# Substitutions in an antibody Fv against a DUF1878 family protein

The starting design is an antibody Fv that sits across helices and neighbouring loops of a DUF1878 family protein from Bacillaceae. Every structure and outcome here is predicted, and none is measured.

Target: MEAIHKRLDKIEFHMRLLAKMKEEGEYPFYRMVIEQGLTEEELIEVYKLCAEVNKKMHEQVEEGLLSRSSLLTHFVGMLNIKLDPLSTIRAIQAQEKLYQELMETLLKVSPYR

Starting design: VH: QVQLQESGPGLVKPSETLSLTCTVSGFSVSKTLLHWVRQAPGKGLEWLGVILRNIKTVYNTPFTSRLTISVDTSKNQFSLKLSSVTAADTAVYYCARQFFDYLDHWGQGTLVTVSS VL: EIVLTQSPDFQSVTPKEKVTITCRASQSVGSLLHWYQQKPDQSPKLLIKHASTLHSGIPSRFSGSGSGTDFTLTINSLEAEDAATYYCQQSNNVPYTFGQGTKLEIK

Backbone model:
């Protein structure tokens, strides 16, 4: 038990050092994943959510019925509770070119629509 | 352990502002989606609006000019204000928590009567 | 706005019988359709989420099916405690909308 705790302390310290190496902002979303303690499965579910909302956005655009508020409500409602919505949107926007348009759309939602 | 409780005056005069507070426990108002839903006597459920974890509020279209939803994180409460009320605003008002995309916990409701 | 139309508006049912309630959406909502039960003088209670997933603590006699625009809530072997009004609700679009309700009474 004590040996396990010391191993975990060492791993945690090494992870902090790796995080400092990435503080330049190249991987801001992965930094959030590490800092908030998401598992690989939780990360996969976040990307699955991005894909689902992105598909919904394109379907809405194709139909001429774009609802940014519906997209934001979907994303925030389904987002892993460990992740702050605005910080996550900005982090994914900065890191994932595939979802840049989606994240811009989510950030454009007005207070009343 | 999750609980929501509506409170406010049960009687409001026409043309005045209806003001309600939902006090929550077992979760933080800043970390969830919180809704107001109402039900006129003998009628169905009517969605009023949602606050998205302190980011933005979204209102049902008929209420966009009269409705304000806000949070007070220090008191772990969120509020509804509905201005210029008429008898048509008489209803039981519910607050509800969204988990994922469904409303998994509701308050007990509070009846508000709009009458002279 | 997505309009949800339930059928029937009202039904009087004998205990132990099967009850079927339908909900039709004016536009596709995928599987983002939920069912609530409201007993007299009580707040709504979640029964079914995502069209067909039973919420925790809900009896297995309740089930849901459907996708897109057509959805069904089924109560197998109705019990007296199931006398209530049932609402469908969609979460595909904001504003969220409810069906007009289906009131079940025990004969």
């Amino acid at each position: 038990m004590e040996a396990i705790h010391k191993r975990l302390d060492k791993i945690e310290f090494h992870m902090r050092l790796l995080a400092k190496m990435k503080e330049e902002g190249e991987y801001p979303f992965y930094r959030m994943v590490i800092e908030q303690g998401l598992t690989e499965e939780e990360l996969i579910e976040v990307y699955k959510l991005c894909a689902e909302v992105n598909k919904k956005m394109h379907e809405q655009v194709e139909e001429g019925l774009l609802s940014r508020s519906s997209l934001l409500t979907h994303f925030v409602g389904m987002l892993n509770i460990k992740l702050d919505p605005l910080s996550t949107i900005r982090a994914i926007q900065a890191q994932e070119k595939l979802y840049q348009e989606l994240m811009e759309t989510l950030l454009k939602v007005s207070p009343y629509r | 352990q999750v609980q929501l409780q509506e409170s406010g005056p049960g009687l409001v005069k026409p043309s005045e502002t209806l003001s309600l507070t939902c006090t929550v426990s077992g979760f933080s108002v800043s970390k969830t989606l919180l809704h107001w839903v109402r039900q006129a006597p003998g009628k169905g459920l009517e969605w009023l609006g949602v606050i998205l974890r302190n980011i933005k509020t979204v209102y049902n279209t008929p209420f966009t000019s009269r409705l304000t939803i806000s949070v007070d994180t220090s008191k772990n409460q969120f509020s509804l204000k509905l201005s210029s009320v008429t008898a048509a605003d008489t209803a039981v008002y519910y607050c509800a928590r969204q988990f994922f995309d469904y409303l998994d916990h509701w308050g007990q409701g509070t009846l508000v009567t709009v009458s002279s | 706005e997505i309009v949800l139309t339930q059928s029937p508006d009202f039904q009087s049912v004998t205990p132990k019988e099967k009850v079927t309630i339908t909900c039709r959406a004016s536009q596709s909502v995928g599987s983002l359709l939920h069912w609530y039960q409201q007993k007299p003088d009580q707040s709504p209670k979640l029964l079914i989420k995502h069209a067909s997933t039973l919420h925790s603590g809900i009896p297995s006699r309740f089930s849901g099916s459907g996708s897109g625009t057509d959805f069904t809530l089924t109560i197998n072997s109705l019990e007296a405690e199931d006398a209530a009004t049932y609402y469908c609700q969609q979460s595909n679009n904001v504003p969220y909308t409810f069906g007009q309700g289906t009131k079940l009474e025990i004969k």

The binder's heavy (HC) and light (LC) chains are each numbered sequentially. HC Leu33, HC Leu52, LC Val94 and LC Tyr96 cover the target helix around Thr73, and CDR-H3 meets target Met78. CDR-H2 also reaches target Pro85 and the target's C-terminal tail.

Each mutant is made from the parent, the best design so far, and replaces it only if predicted to bind better.

## HC Leu33Ile/Tyr59Phe

HC Leu33, in CDR-H1, rests on target Val76 and Gly77, and HC Tyr59, in CDR-H2, lies against target Tyr112. Leu33Ile/Tyr59Phe is predicted to impair binding. The mutant cannot be placed reliably on the target. Branching nearer the backbone at 33 or the lost hydroxyl at 59 could be responsible.

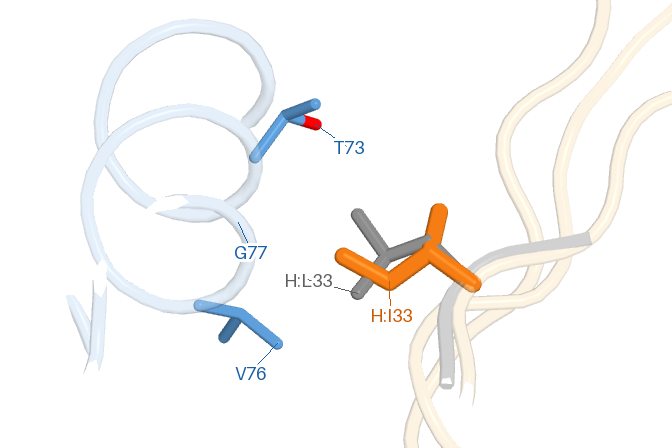
HC Leu33Ile, with the old side chain in gray, the new one in orange, and target Thr73, Val76 and Gly77 in blue. Only one of the repeated predictions is pictured each time, with dashes for its possible hydrogen bonds; some don't hold up in repeat predictions, and the text doesn't count them.

## HC Leu52Phe

HC Leu52, in CDR-H2, sits against target Leu72 and Thr73. As a variant of the parent, Leu52Phe is predicted to be a weaker binder. No dependable binding mode emerges, perhaps because a rigid ring is too bulky this close to the helix.

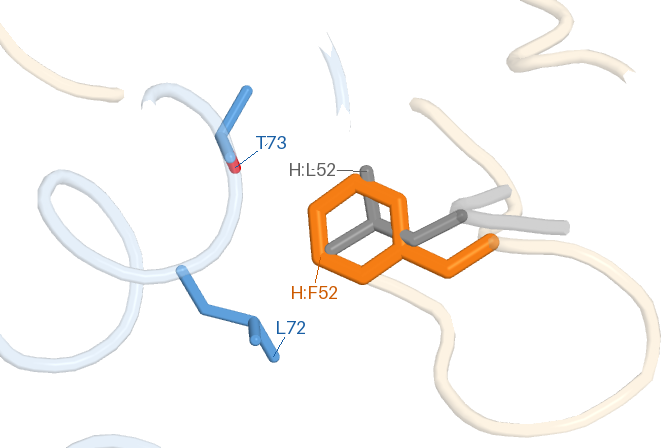
HC Leu52Phe, overlaid on the parent's pose, beside target Leu72 and Thr73.

## HC Val58Thr/LC Tyr96Ser

HC Val58, in CDR-H2, touches target Ser69, while LC Tyr96, in CDR-L3, leans on target Thr73. In terms of predicted binding, Val58Thr/Tyr96Ser is a step backward from the parent. Its placement is uncertain. Both substitutions take nonpolar surface away from the same helix, and either could account for the loss.

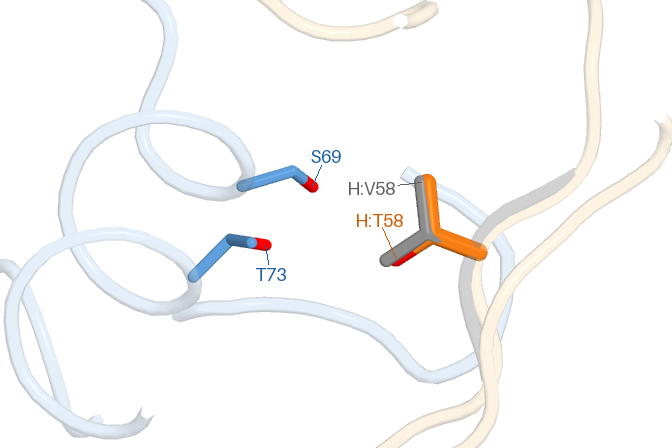
HC Val58Thr, overlaid on the parent's pose, with target Ser69 and Thr73.

## HC Leu52Ser

This substitution puts a small polar residue where HC Leu52 covers target Leu72 and Thr73. If it is made, binding is expected to be poorer. The mutant finds no settled position. Since phenylalanine also fares badly, the site seems to suit a medium-sized hydrophobic side chain.

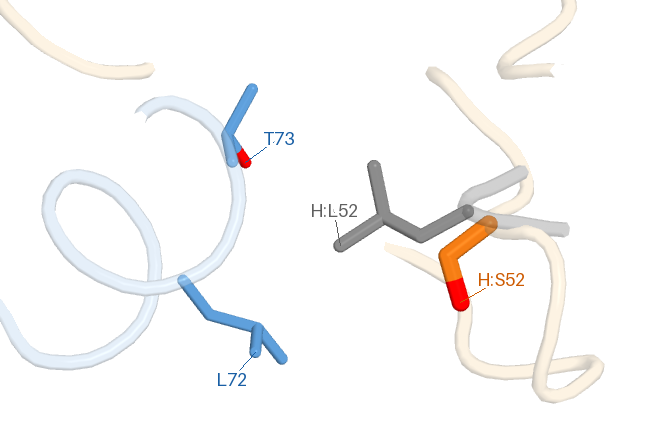
HC Leu52Ser, overlaid on the parent's pose, near target Leu72 and Thr73.

## LC Gln27Ile

LC Gln27, in CDR-L1, only grazes target Leu65. With Gln27Ile on the binder, computed affinity roughly matches that of the parent, which stays. Isoleucine makes no lasting target contact, so the position is probably too peripheral for added hydrophobicity to count.

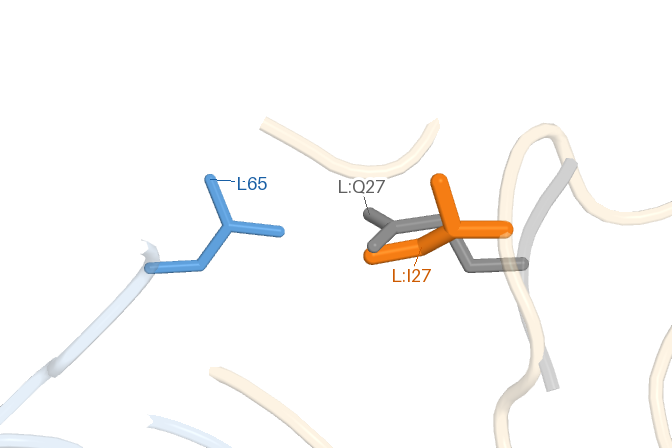
LC Gln27Ile, shown with target Leu65.

## HC Arg53Trp/Tyr59Glu

HC Arg53, in CDR-H2, lies across target Val76 and Pro85 and hydrogen-bonds to the backbone of target Leu83. HC Tyr59 contacts target Tyr112. The Arg53Trp/Tyr59Glu mutant's modelled affinity seems lower than the parent's. Its contacts are unresolved. Tryptophan may miss arginine's backbone bond, or glutamate may be a poor substitute for an aromatic contact.

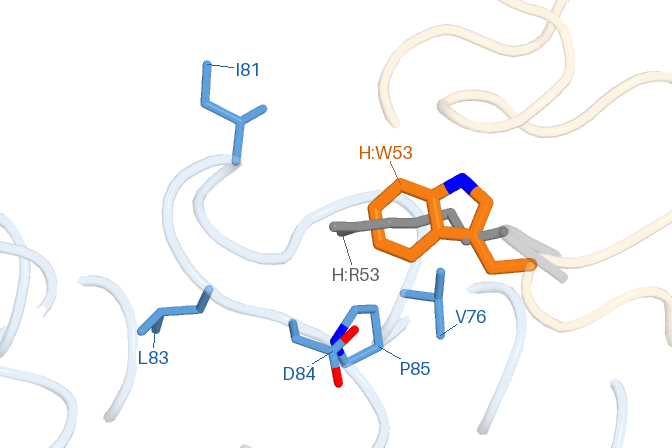
HC Arg53Trp among target Val76, Ile81, Leu83, Asp84 and Pro85.

## HC Lys56Leu/LC Val94Leu

HC Lys56, in CDR-H2, runs along target Val109, Ser110 and Pro111 and hydrogen-bonds to the Ser110 backbone. LC Val94, in CDR-L3, touches target Ser70 and Thr73, with its backbone hydrogen-bonded to Ser70. Lys56Leu/Val94Leu is predicted to weaken binding. No reliable pose results. A lost bond to the tail and crowding at the helix are both plausible causes.

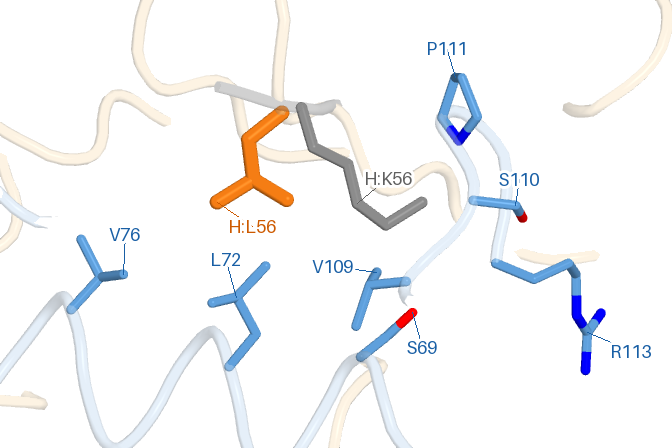
HC Lys56Leu, overlaid on the parent's pose, with target residues including Leu72, Val109, Ser110 and Pro111.

## HC Arg53Phe/LC Val94Gln

HC Arg53 reaches the backbone of target Leu83, and LC Val94 fits against target Ser70 and Thr73. Arg53Phe/Val94Gln is expected to be a weaker binder than the parent. How it would sit is unclear. Phenylalanine cannot supply arginine's hydrogen bond, and glutamine may be too long for valine's place, but neither is tested alone.

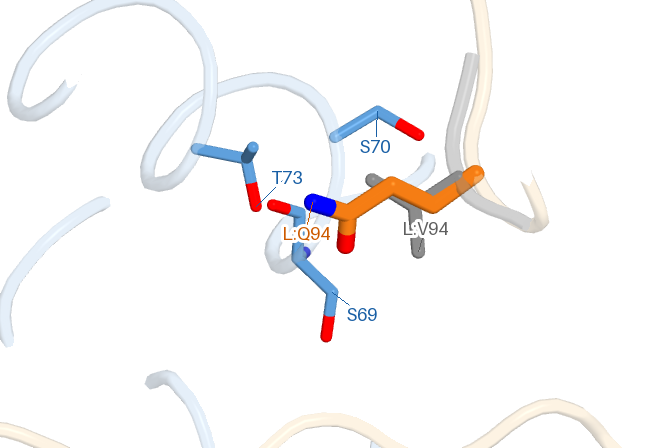
LC Val94Gln, overlaid on the parent's pose, beside target Ser69, Ser70 and Thr73.

## HC Thr57Ala/LC Val94Leu

HC Thr57, in CDR-H2, brushes target Pro111 and Tyr112, while LC Val94 meets target Ser70 and Thr73. For predicted binding, Thr57Ala/Val94Leu is a step down from the parent, and the pose is again undefined. Every mutant that enlarges LC Val94 loses ground, which suggests limited room, although each carries a second substitution.

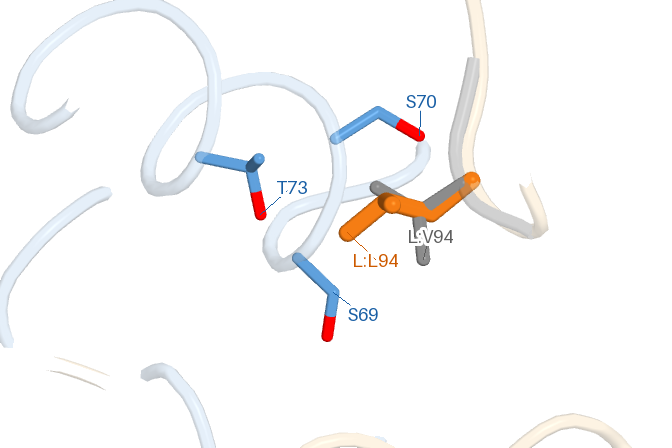
LC Val94Leu, overlaid on the parent's pose, with target Ser69, Ser70 and Thr73.

## HC Phe100Lys

HC Phe100, in CDR-H3, rests on target Met78. If Phe100Lys is made, binding is expected to be far better, and this mutant becomes the parent. Lysine also lies against Met78, so the contacts alone do not explain the gain. A partly exposed site might prefer a flexible chain with a water-friendly charged tip to a ring.

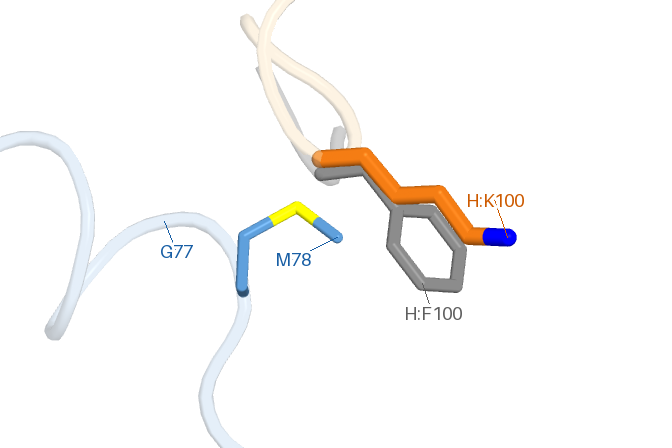
HC Phe100Lys next to target Gly77 and Met78.

## HC Leu33Phe

HC Leu33 covers target Val76 and Gly77. The Leu33Phe mutant's computed affinity appears far lower than the parent's. It has no trustworthy placement. Glycine allows a close approach to the helix, and a ring here may prevent that fit.

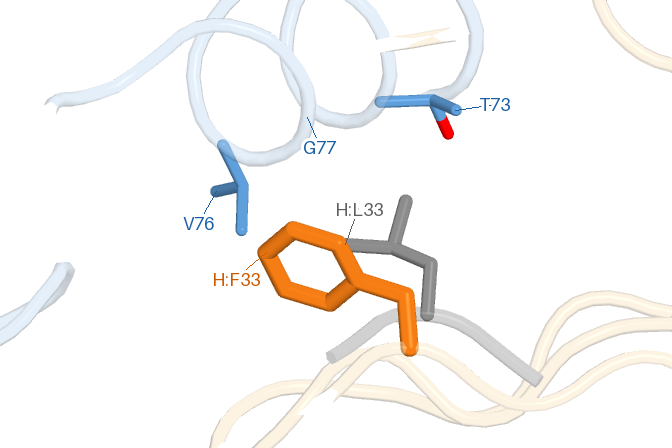
HC Leu33Phe facing target Thr73, Val76 and Gly77.

## HC Gln98Arg

HC Gln98, in CDR-H3, makes only glancing contact with target Thr73 and Gly77. Gln98Arg is predicted to impair binding. The arginine touches Thr73 and hydrogen-bonds to its backbone, and LC Asn92 gains a hydrogen bond to target Lys56. However, HC Arg53 loses its hold on target Val76 and Leu83, and HC Val58 leaves target Ser69. Accommodating the longer side chain seems to cost CDR-H2 more than the new bonds repay.

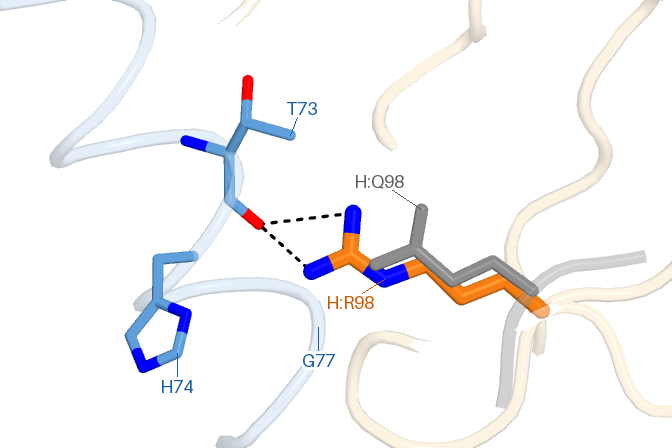
HC Gln98Arg with target Thr73, His74 and Gly77.

## LC Val94Thr

LC Val94 sits on target Ser70 and Thr73, its backbone bonded to Ser70. With Val94Thr in place, predicted affinity is about level with that of the parent, which is retained. Threonine keeps these contacts and adds hydrogen bonds to the Ser70 side chain and backbone, while LC Asn92 gains one to target Lys56. Its valine-like shape probably preserves the fit, and the extra bonds may merely replace bonds to water.

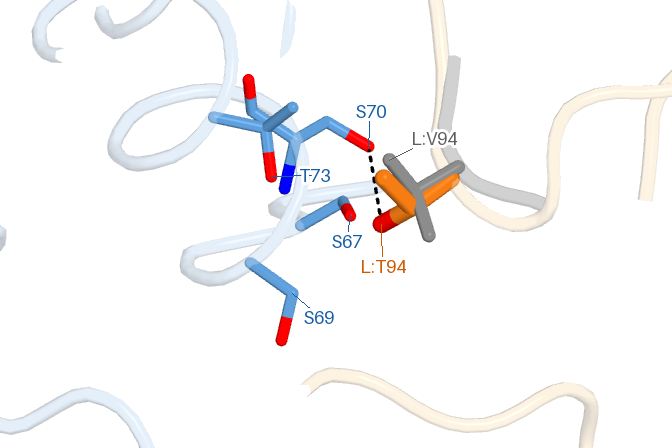
LC Val94Thr among target Ser67, Ser69, Ser70 and Thr73.

## HC Leu33Glu/LC Asn93Tyr

HC Leu33 lies on target Val76 and Gly77, and LC Asn93, in CDR-L3, skims target Ser70. The Leu33Glu/Asn93Tyr mutant's modelled affinity seems much lower than the parent's. No convincing pose is found. A charge pressed against a nonpolar patch is a plausible cause, though the bulky tyrosine may contribute.

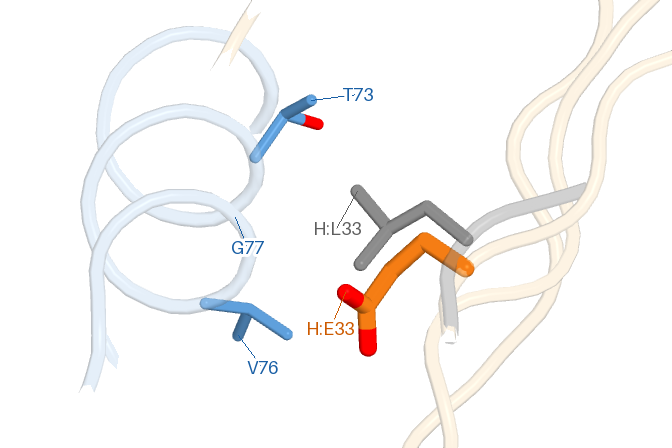
HC Leu33Glu beside target Thr73, Val76 and Gly77.

## HC Lys56Ala

In the current parent, HC Lys56 hydrogen-bonds to the backbone of target Val109. Lys56Ala is predicted to improve binding, and it is carried forward. Alanine scarcely reaches target Leu72 and Val109, but neighbouring HC Ile55 now settles against Leu72. The shorter side chain may let CDR-H2 trade an exposed hydrogen bond for a more useful hydrophobic contact. The earlier leucine is larger and comes paired with another substitution, so it offers no clean comparison.

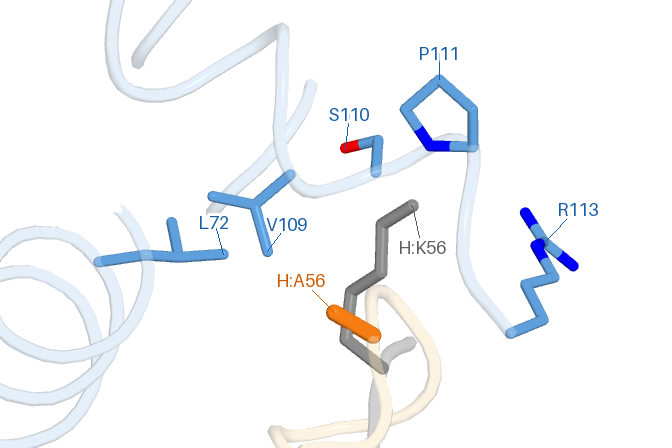
HC Lys56Ala with target Leu72, Val109, Ser110, Pro111 and Arg113.

## LC Tyr96Lys

LC Tyr96 leans on target Thr73. As a variant of the parent, Tyr96Lys is predicted to bind more weakly. Lysine keeps only a faint contact with Thr73. The broad ring probably provides packing that a thin, charged chain cannot, consistent with the earlier mutant containing serine here.

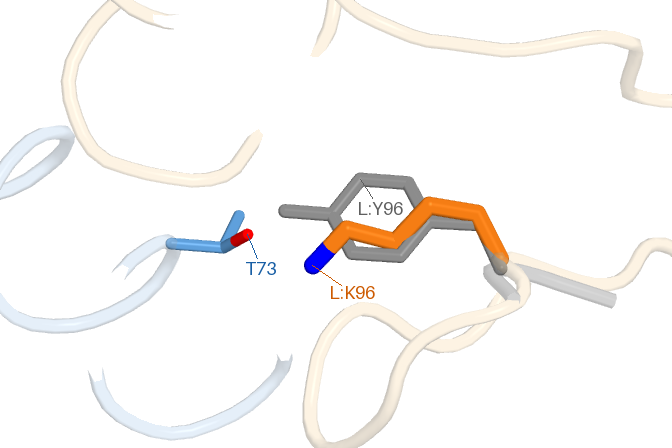
LC Tyr96Lys, shown with target Thr73.

## HC Thr32Tyr/Asp101Val

HC Thr32, in CDR-H1, has no persistent target contact, and HC Asp101, in CDR-H3, now only grazes target Met78. In terms of predicted binding, Thr32Tyr/Asp101Val is an improvement over the parent, and both substitutions are kept. HC Val101 packs against Met78, while HC Tyr32 still lacks a steady contact. HC Tyr59 and the backbone of framework residue HC Leu67 engage target Arg113, and HC Ile55 loses target Leu72. Valine plausibly suits methionine better than aspartate does, but an indirect effect of the tyrosine cannot be excluded.

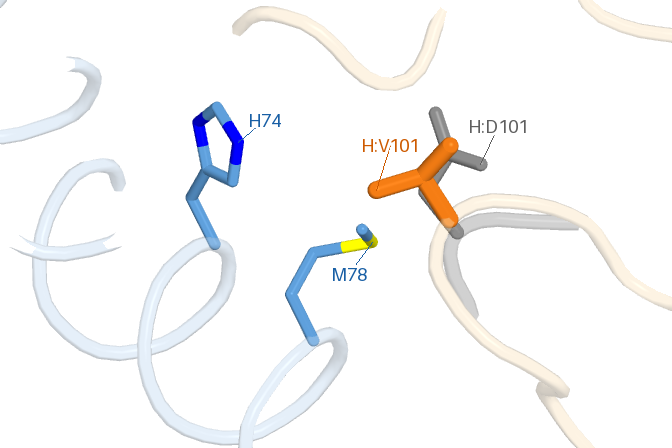
HC Asp101Val near target His74 and Met78.

## LC Asn92Ser

LC Asn92, in CDR-L3, hydrogen-bonds through its backbone to target Lys56. If Asn92Ser is made, binding is expected to be comparable, so the parent stands. Serine keeps the backbone bond, which may explain the tolerance. Elsewhere, LC Leu32 gains contact with target His74 and HC Thr57 loses target Tyr112.

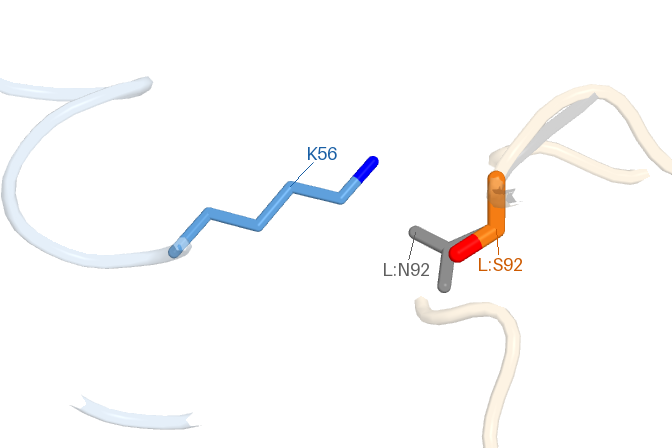
LC Asn92Ser, shown with target Lys56.

## The final design

The best design carries HC Thr32Tyr/Lys56Ala/Phe100Lys/Asp101Val and an unchanged LC. It is predicted to bind far better than the start, with a confidently modelled interface.

Final design: VH: QVQLQESGPGLVKPSETLSLTCTVSGFSVSKYLLHWVRQAPGKGLEWLGVILRNIATVYNTPFTSRLTISVDTSKNQFSLKLSSVTAADTAVYYCARQFKVYLDHWGQGTLVTVSS VL: EIVLTQSPDFQSVTPKEKVTITCRASQSVGSLLHWYQQKPDQSPKLLIKHASTLHSGIPSRFSGSGSGTDFTLTINSLEAEDAATYYCQQSNNVPYTFGQGTKLEIK

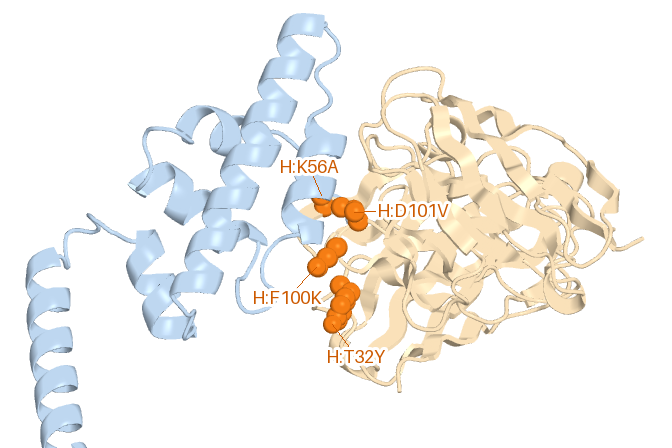
The final complex, with the target in pale blue, the binder in pale orange and side chains that differ from the start as orange spheres.

## What this target wants from a binder

The predictions favor a close, largely nonpolar fit along the target helix from Ser69 to Met78. That means leucines at HC 33 and 52, an aromatic ring at LC 96, and a compact valine or threonine at LC 94. Arginine at HC 53 links this patch to the backbone of target Leu83 and appears worth keeping, although it is only ever replaced in double mutants.

Beside target Met78, they favor lysine over phenylalanine at HC 100, and valine at HC 101 in combination with HC Tyr32. Near the target's tail, they prefer a small alanine to lysine at HC 56. LC 27 and 92 tolerate the substitutions tried.

The predictions argue against rings at HC 33 or 52, serine at HC 52 and lysine at LC 96, and less certainly against a charge at HC 33 or extra bulk at LC 94. They also disfavor arginine at HC 98, where new hydrogen bonds come with the loss of established CDR-H2 contacts.